# Designing an antibody Fv against a Xanthomonadaceae sensor kinase

The target is a hybrid sensor histidine kinase/response regulator from Xanthomonadaceae, possibly just one domain of it.

Target sequence: MPIAVPPFPRATGDAAAAIRARDWRGTVLGEPAQWPVALRCALELMLNSPESMYLVRGPELVFFHNDAYAPILGPRLHGAIGQPLRVLWADA

Starting Fv, numbered sequentially along each chain: VH: EVQLVESGGGLVQPGGSLRLSCAASGFDVENSEMHWVRQAPGKGLEWVAYIFPSFSSTSYADSVKGRFTISADTSKNTAYLQMNSLRAEDTAVYYCARLVNPPGTARAYWGQGTLVTVSS VL: DIQMTQSPSSLSASVGDRVTITCRASQSNKYLFAWYQQKPGKAPKLLIYSGSTLQSGVPSRFSGSRSGTDFTLTISSLQPEDFATYYCQQRSVDHITFGQGTKVEIK

The predicted pose of the binder on its target:
């Protein structure tokens, strides 16, 4: 039985699960283990907040959100984590 | 500049089929949240379906699921509603709508509607 | 599905009156909330989104408020152009539900 490494993010919910499930190899942010502590802390704070929140990172504005934000995304929700912000809202 | 024009409404018998079109200009349907909303004569608004083509995302109201299909032809910048197995209660004005809901603002654009009458 | 209970179904008022329309949502969160105005023969028009934010171009006599699951649309001084039917709307991730509407008639 392999011993499970604690996942990042540790938060529960669909958005946290999407961050864990996404393949970050080859992305501008790289693997989550290499992310700055400040980014990882900000994401945990957002994911545990009951308020509707999103966070963007880097020059491409790589997008993250919490579960309270999901209704705003609506049909954009699937696959939103990790997309550039301008791709998500190209219609705005 | 944003314009939505519905067409394809008309008189149809119960059990029949009809295809509505929503021709769009001033924006790209492929990257848009497109809706159909209907209103029976003298009644309230009822959401029917949405499509967001670039996200391959669709959803339907329970009252039409299995009978209606929303689709888009991005080369014609047009959304469609294929209505099958029509019933008298489907009689309504059908509106096409585009919703834009970025953080901190919202916009809703509506067509003028097209009338569908289901009657023997 | 989120249910929206809108009241009253109709009301009659005079120019200058304060008018209040209420809508109760069956859930406390996981949705967006809006108010629409519809005049006869016209498509609906967005008045208020996010519960209380006025859409651009909407007169300041319109306001929205929230207490728990109760949402209120207020017209502080009714004008002749405000006779219309008003709908509340909720939007979850994959569904939209409208209230049944409130017809406002001017005496």

All structures and binding changes here are a computational model's predictions, not observations.

## Trial 1

VH Asn31 in CDR-H1 grazes target Asp91, and VH Val100 in CDR-H3 rests against target Ala92. Evaluate VH Asn31Asp/Val100Thr: is the predicted binder better, worse or equivalent?

Worse, so the starting design remains the baseline. The model cannot place the variant reliably. An acid near Asp91 or a hydroxyl at a nonpolar contact could be costly, but the trial does not separate them.

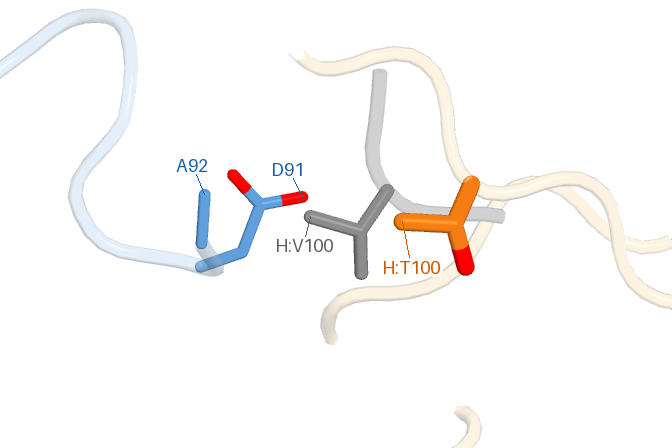
VH Val100Thr is shown with target Asp91 and Ala92, with the old side chain gray, the new one orange and target residues blue. Here and below, any dashes link polar atoms that lie close in one sampled model; the discussion ignores those that don't recur across predictions.

## Trial 2

VH Tyr50 in CDR-H2 lies against target Pro75, VH Val100 against Ala92, and VL Leu32 in CDR-L1 against Pro71 and Ile72. What does VH Tyr50Trp/VH Val100Leu/VL Leu32Lys do to predicted affinity?

It lowers it, and the baseline stands. No dependable binding geometry emerges. Two larger side chains may crowd the interface, and lysine brings charge to a nonpolar patch.

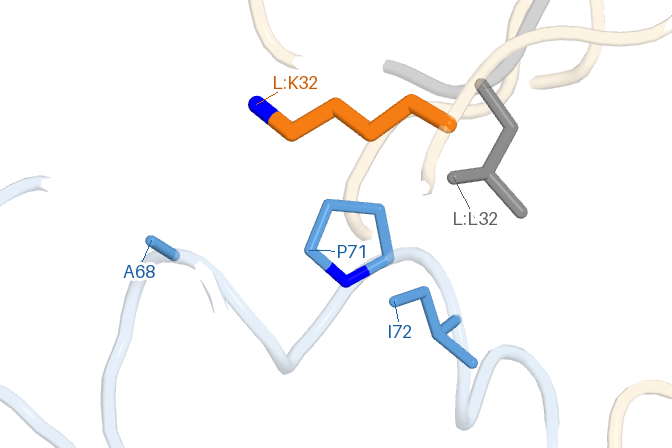
VL Leu32Lys is shown with target Ala68, Pro71 and Ile72.

## Trial 3

VH Arg98 in CDR-H3 hydrogen-bonds to the backbone of target Asp91. Could you assess whether VH Arg98Lys makes a better or a worse predicted binder?

Neither; it stays comparable and is not adopted. Lysine keeps the positive charge and can donate hydrogen bonds, but its placement is too uncertain to say whether this bond survives.

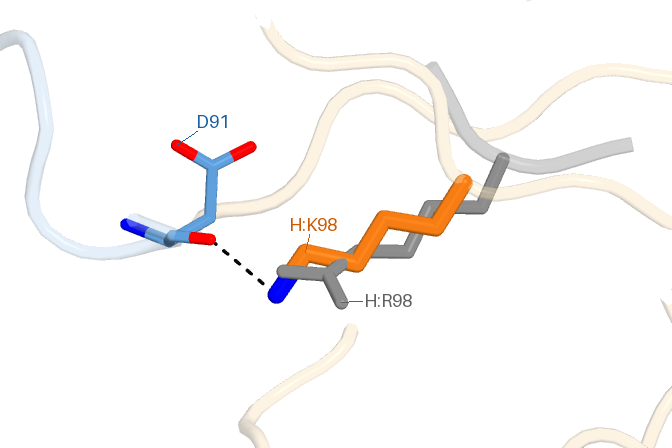
VH Arg98Lys is shown with target Asp91.

## Trial 4

VH Asn31 and VH Leu99 only brush target Asp91, while VH Phe55 in CDR-H2 sits against target Arg76 and Leu88. Is VH Asn31Thr/Phe55Tyr/Leu99Ser predicted to be better, worse or equivalent?

Worse, and the changes are dropped. With no trustworthy model of the complex, the cause is open. Tyrosine's hydroxyl may fit poorly near Leu88, or losing leucine may loosen CDR-H3.

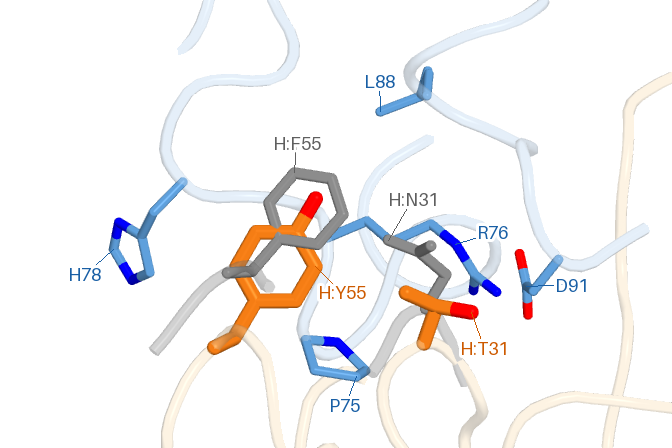
VH Phe55Tyr and VH Asn31Thr are shown with target Pro75, Arg76, His78, Leu88 and Asp91.

## Trial 5

VH Ser57 in CDR-H2 touches target Pro75. What does VH Ser57Trp do to modelled affinity?

It lowers it, so serine stays. The variant finds no convincing position on the target. Aromatic rings often pair well with proline, but VH Tyr50 and Phe52 already flank Pro75, and there may be no room for an indole.

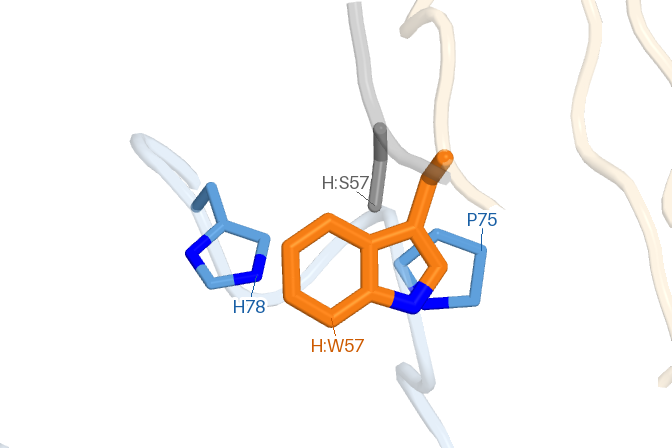
VH Ser57Trp is shown with target Pro75 and His78.

## Trial 6

VH Asn31 skims target Asp91, and VH Phe55 contacts target Arg76 and Leu88. Does VH Asn31Tyr/Phe55Tyr give a better or a worse predicted binder?

A worse one, again without a reliable geometry, and the baseline holds. Sharing Phe55Tyr with trial 4 casts suspicion on the added hydroxyl, although both trials also replace VH Asn31.

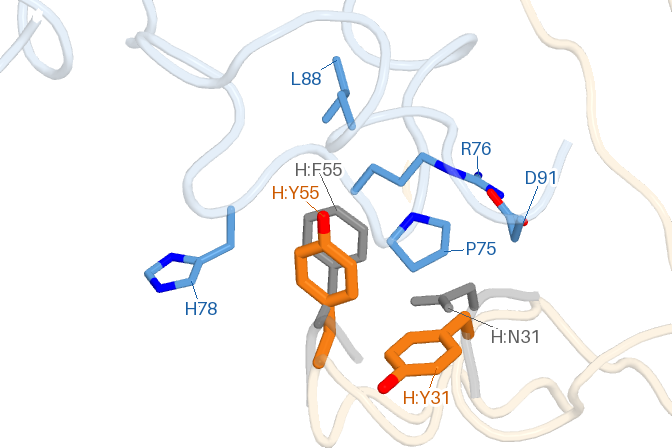
VH Phe55Tyr and VH Asn31Tyr are shown with target Pro75, Arg76, His78, Leu88 and Asp91.

## Trial 7

VH Pro102 in CDR-H3 lies against target Trp89 and Ala92. Evaluate VH Pro102Ala: better, worse or equivalent in the model?

Better, and it becomes the baseline. Alanine keeps the Trp89 contact but gives up Ala92. Neighboring VH Pro103 now reaches target Ile72, and VL Arg91 no longer sits close to the like-charged target Arg76. Removing one of two consecutive prolines probably lets the loop settle more comfortably.

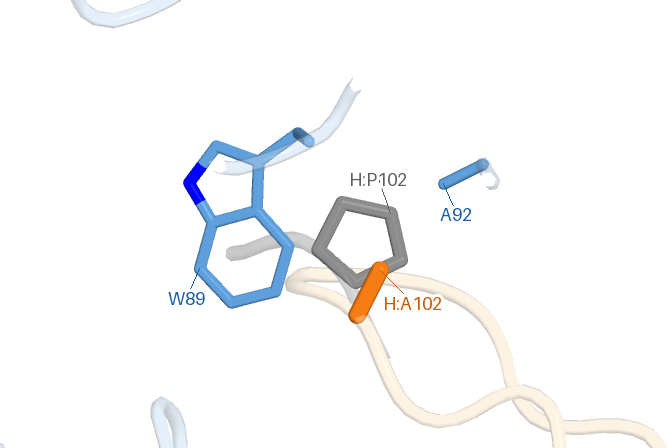
VH Pro102Ala is shown with target Trp89 and Ala92.

## Trial 8

VH Asn101 in CDR-H3 makes only glancing contact with target Ile72, Arg76 and Trp89. What does VH Asn101His do to predicted affinity?

Nothing meaningful, and the baseline is unchanged. The histidine forms a hydrogen bond to Arg76 through its backbone. Any residue offers a backbone, so the new ring may be adding little.

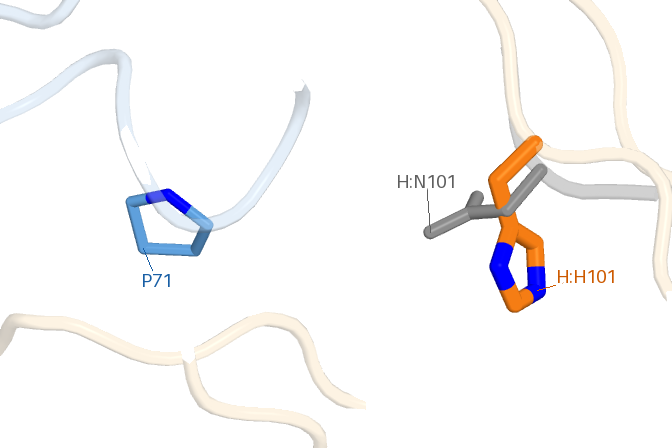
VH Asn101His is shown with target Pro71.

## Trial 9

VL Thr53 in CDR-L2 has no lasting contact with the target. Would VL Thr53Asn be expected to make a better or a worse binder?

Neither, and threonine is retained. Asparagine does not engage the target either, as seems natural for a swap between small polar residues outside the interface.

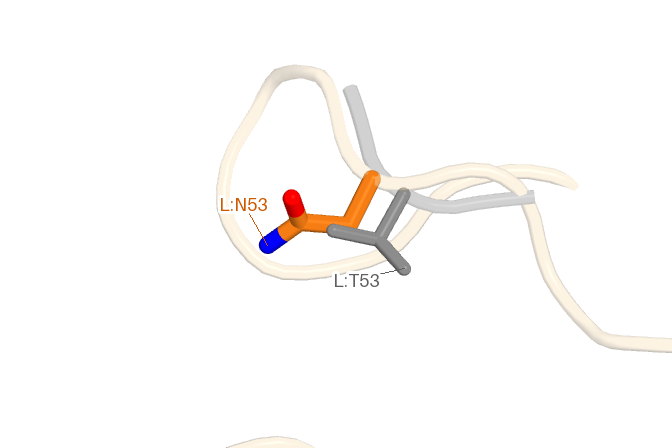
VL Thr53Asn is shown, with no target residue near enough to draw.

## Trial 10

VH Asn101 brushes target Ile72, Arg76 and Trp89, and VL Leu32 rests on the target helix at Pro71 and Ile72. Evaluate VH Asn101Phe/VL Leu32Gln: predicted better, worse or equivalent?

Equivalent, so neither change is kept. Phenylalanine is as loosely engaged as asparagine was. Glutamine stays against Pro71 and hydrogen-bonds to its backbone, while VL Tyr31 takes over Ile72. The gains and losses plausibly cancel.

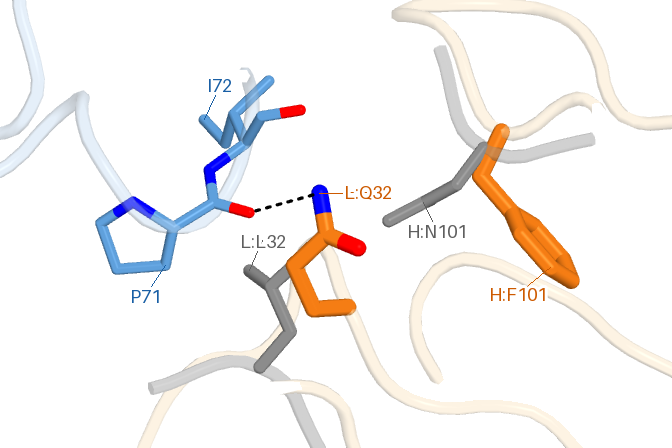
VL Leu32Gln and VH Asn101Phe are shown with target Pro71 and Ile72.

## Trial 11

The ring of VH Phe55 spans target Arg76 and Leu88. What does VH Phe55Val do to computed affinity?

It lowers it sharply, and phenylalanine stays. The model gives no credible arrangement for the variant. Valine is nonpolar too, but probably lacks the reach and flat face needed to cover both residues.

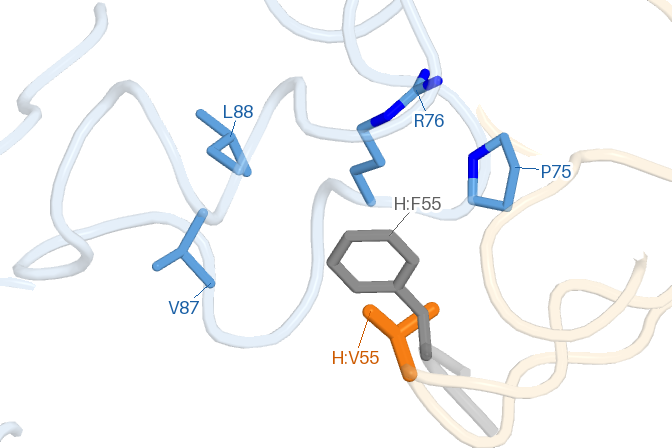
VH Phe55Val is shown with target Pro75, Arg76, Val87 and Leu88.

## Trial 12

VH Asn101 lightly touches target Ile72, Arg76 and Trp89, while VL Ser92 in CDR-L3 makes no steady contact. Can you assess whether VH Asn101His/VL Ser92Gly gives a better or a worse predicted binder?

A better one, and both changes enter the baseline. Histidine keeps the same light contacts, and glycine just reaches target Pro71. VH Pro103 loses target Ile72 and VL Val93 loses target Leu77, so the contacts do not explain the gain. Since Asn101His alone was neutral on this baseline, glycine seems responsible, by itself or with histidine, perhaps through backbone flexibility.

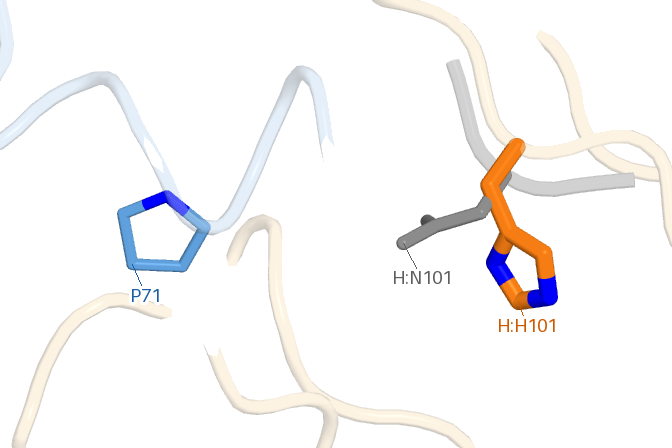
VH Asn101His is shown with target Pro71.

## Trial 13

VH Asn31 grazes target Asp91, VH Phe52 in CDR-H2 contacts Pro75, Arg76 and Asp91, and VL Leu32 covers Pro71 and Ile72. Evaluate VH Asn31Asp/VH Phe52His/VL Leu32Ala: better, worse or equivalent by prediction?

Better, and all three carry forward. Aspartate brushes target Ala90 and Asp91, histidine keeps only Pro75, and alanine just skims Pro71 and Ile72.

Elsewhere, VL Asn29 and VL Arg91 gain hydrogen bonds to the backbones of target Ala68 and Pro71, respectively, and VH Pro103 meets target Tyr54. VH Ser57 loses a bond to the Pro75 backbone, and VH Val100 leaves Ala92. Smaller side chains may let VL approach the helix, though no single change can be credited. Asn31Asp, part of the setback in trial 1, appears acceptable in this company.

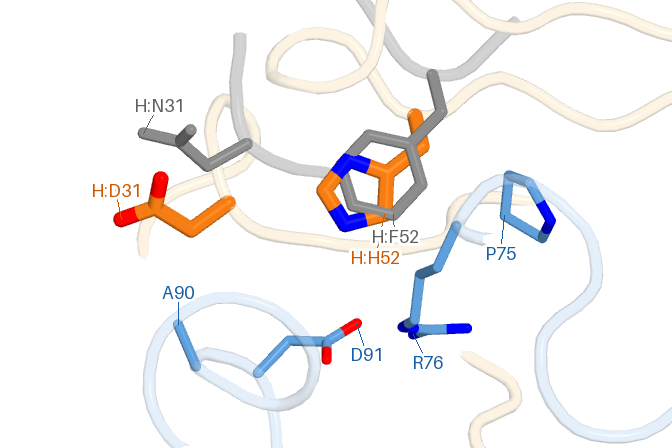
VH Phe52His and VH Asn31Asp are shown with target Pro75, Arg76, Ala90 and Asp91.

## Trial 14

VH Tyr50 lies against target Pro75, VH Val100 now against Asp91, and VH Pro103 against Tyr54 and Trp89. What does VH Tyr50Val/Val100Ile/Pro103Ile do to predicted affinity?

It lowers it, and the baseline stands. VH Val50 hardly reaches Pro75, Ile100 only grazes Asp91 and Ala92, and Ile103 keeps Tyr54 but trades Trp89 for Tyr69. VH Asp31 and His52 gain contact with target Ala90 and Arg76, respectively, which apparently cannot offset the looser fit.

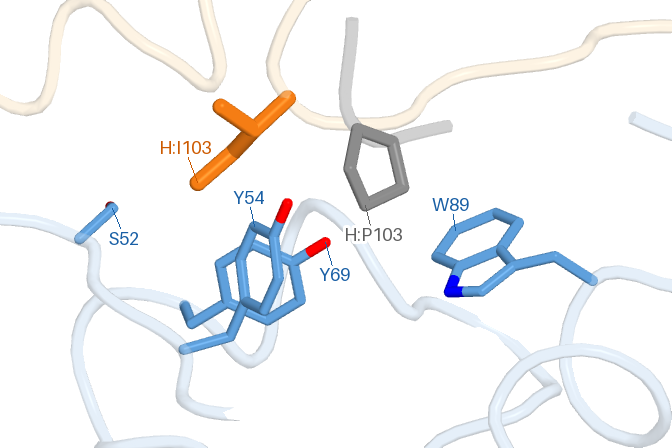
VH Pro103Ile is shown with target Ser52, Tyr54, Tyr69 and Trp89.

## Trial 15

VH Tyr50 contacts target Pro75. VL Arg91 in CDR-L3 lies against target Pro71 and hydrogen-bonds to its backbone, but is near the positive target Arg76. Is VH Tyr50Ser/VL Arg91Phe expected to be a better or a worse binder?

A worse one, so both are dropped. Serine loses steady contact with the target, and phenylalanine merely brushes Pro71. VH Glu33 and His52 settle against Arg76, yet relieving the charge repulsion seems not to repay the lost ring and hydrogen bond.

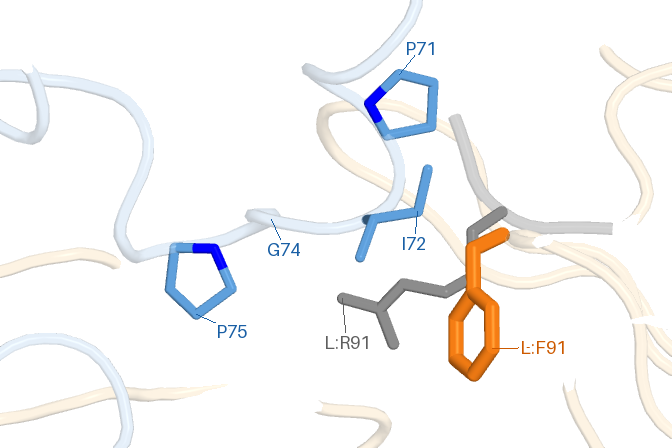
VL Arg91Phe is shown with target Pro71, Ile72, Gly74 and Pro75.

## Trial 16

VL Tyr31 in CDR-L1 rests against target Ser52 and Ile72. Evaluate VL Tyr31Leu: is the modelled binder better, worse or equivalent?

Better, and it becomes the baseline. Leucine keeps both contacts and adds target Tyr69, while VH Asp31 gains target Ala90 and VH Pro103 gains target Leu85. A compact, branched side chain probably nests between Tyr69 and Ile72 better than a long, flat ring.

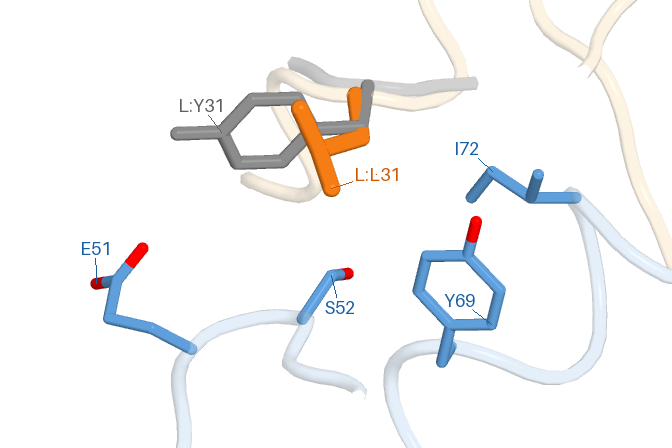
VL Tyr31Leu is shown with target Glu51, Ser52, Tyr69 and Ile72.

## Trial 17

VH Phe55 covers target Pro75, Arg76 and Leu88, VH Arg98 bonds to the Asp91 backbone, and VL Gly92 grazes Pro71. What does VH Phe55Gly/VH Arg98Trp/VL Gly92Arg do to predicted affinity?

It lowers it greatly, and the baseline holds. VH Gly55 has no steady contact, tryptophan touches Asp91 without the hydrogen bond, and VL Arg92 only skims Pro71.

VH Val100 gains target Trp89, and VH Arg107 bonds to the backbone of target Ala92. However, VH Asp31 leaves Ala90, VH His101 loses a backbone bond to Trp89, and VL Arg91 fits less closely against Pro71. Given trial 11, removing the Phe55 ring is a likely contributor.

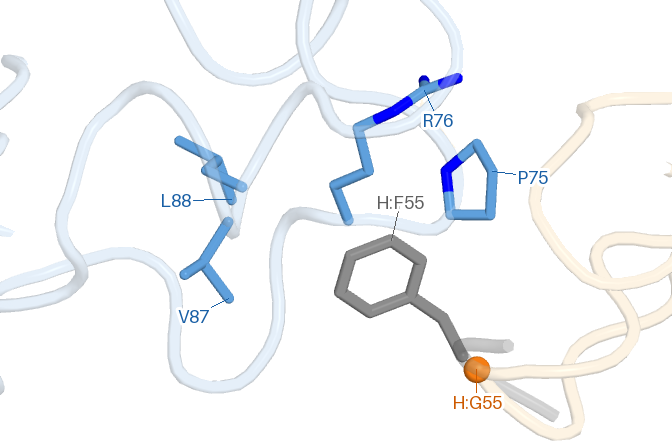
VH Phe55Gly is shown with target Pro75, Arg76, Val87 and Leu88.

## Trial 18

VH Ala102 touches target Trp89, VH Pro103 touches Tyr54, Leu85 and Trp89, and VL Leu31 touches Ser52, Tyr69 and Ile72. Does VH Ala102Tyr/VH Pro103Ala/VL Leu31Asn make a better or a worse predicted binder?

A far worse one, with no reliable placement, and it is set aside. Tyrosine may crowd Trp89, alanine offers less surface than proline, and asparagine is polar where leucine met nonpolar neighbors. Their separate shares are unknown.

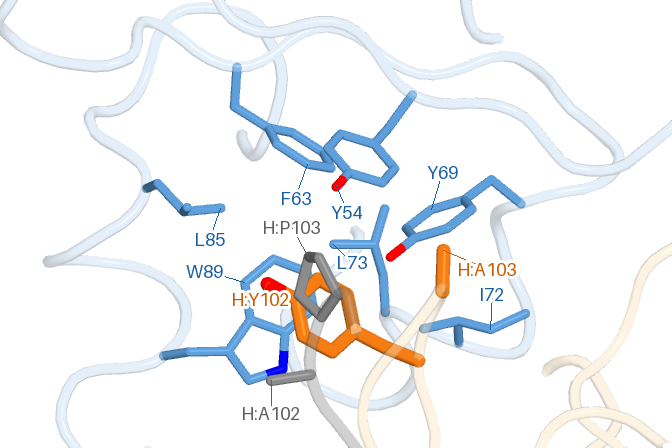
VH Pro103Ala and VH Ala102Tyr are laid onto the baseline's pose, with target Tyr54, Phe63, Tyr69, Ile72, Leu73, Leu85 and Trp89.

## The resulting design

The best design comes from trial 16 and carries VH Asn31Asp/Phe52His/Asn101His/Pro102Ala with VL Tyr31Leu/Leu32Ala/Ser92Gly. It is predicted to bind far better than the start, with moderate confidence in its interface.

Final sequence: VH: EVQLVESGGGLVQPGGSLRLSCAASGFDVEDSEMHWVRQAPGKGLEWVAYIHPSFSSTSYADSVKGRFTISADTSKNTAYLQMNSLRAEDTAVYYCARLVHAPGTARAYWGQGTLVTVSS VL: DIQMTQSPSSLSASVGDRVTITCRASQSNKLAFAWYQQKPGKAPKLLIYSGSTLQSGVPSRFSGSRSGTDFTLTISSLQPEDFATYYCQQRGVDHITFGQGTKVEIK

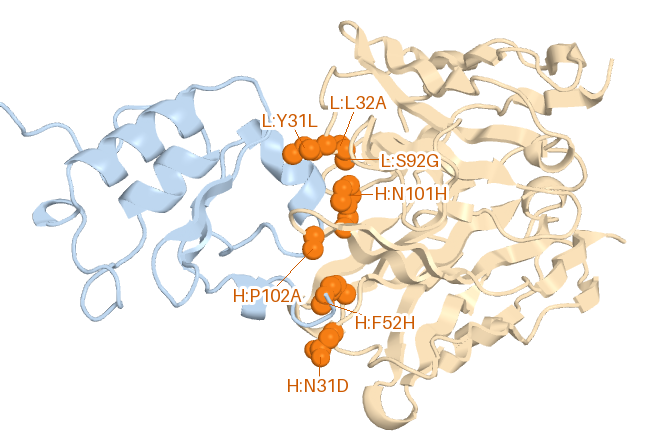
The final complex is shown with the target pale blue, the binder pale orange and side chains that differ from the start as orange spheres.

## What the target wants

Around target Pro75, Arg76 and Leu88, the predictions favor aromatic rings, above all VH Phe55. VH Tyr50 and His52 also meet Pro75, alongside a small Ser57. VH Glu33 supplies a salt bridge to Arg76, though it was never varied.

Near target Trp89, they favor a small VH Ala102 beside Pro103, which also reaches target Tyr54 and Leu85. VH Arg98 bonds to the target Asp91 backbone, with lysine comparable but less certain. VH position 101 tolerates several side chains.

Along target Ala68 to Ile72, they favor a branched, nonpolar VL Leu31 and backbone hydrogen bonds from VL Asn29 and Arg91. Small residues at VL 32 and 92 accompany gains, though neither was tested alone.

The clearest things to avoid are shrinking VH Phe55 and putting tryptophan at VH 57. Replacing VH Tyr50, Val100 or Pro103, or VL Arg91, also looks risky, but that evidence comes only from combined changes.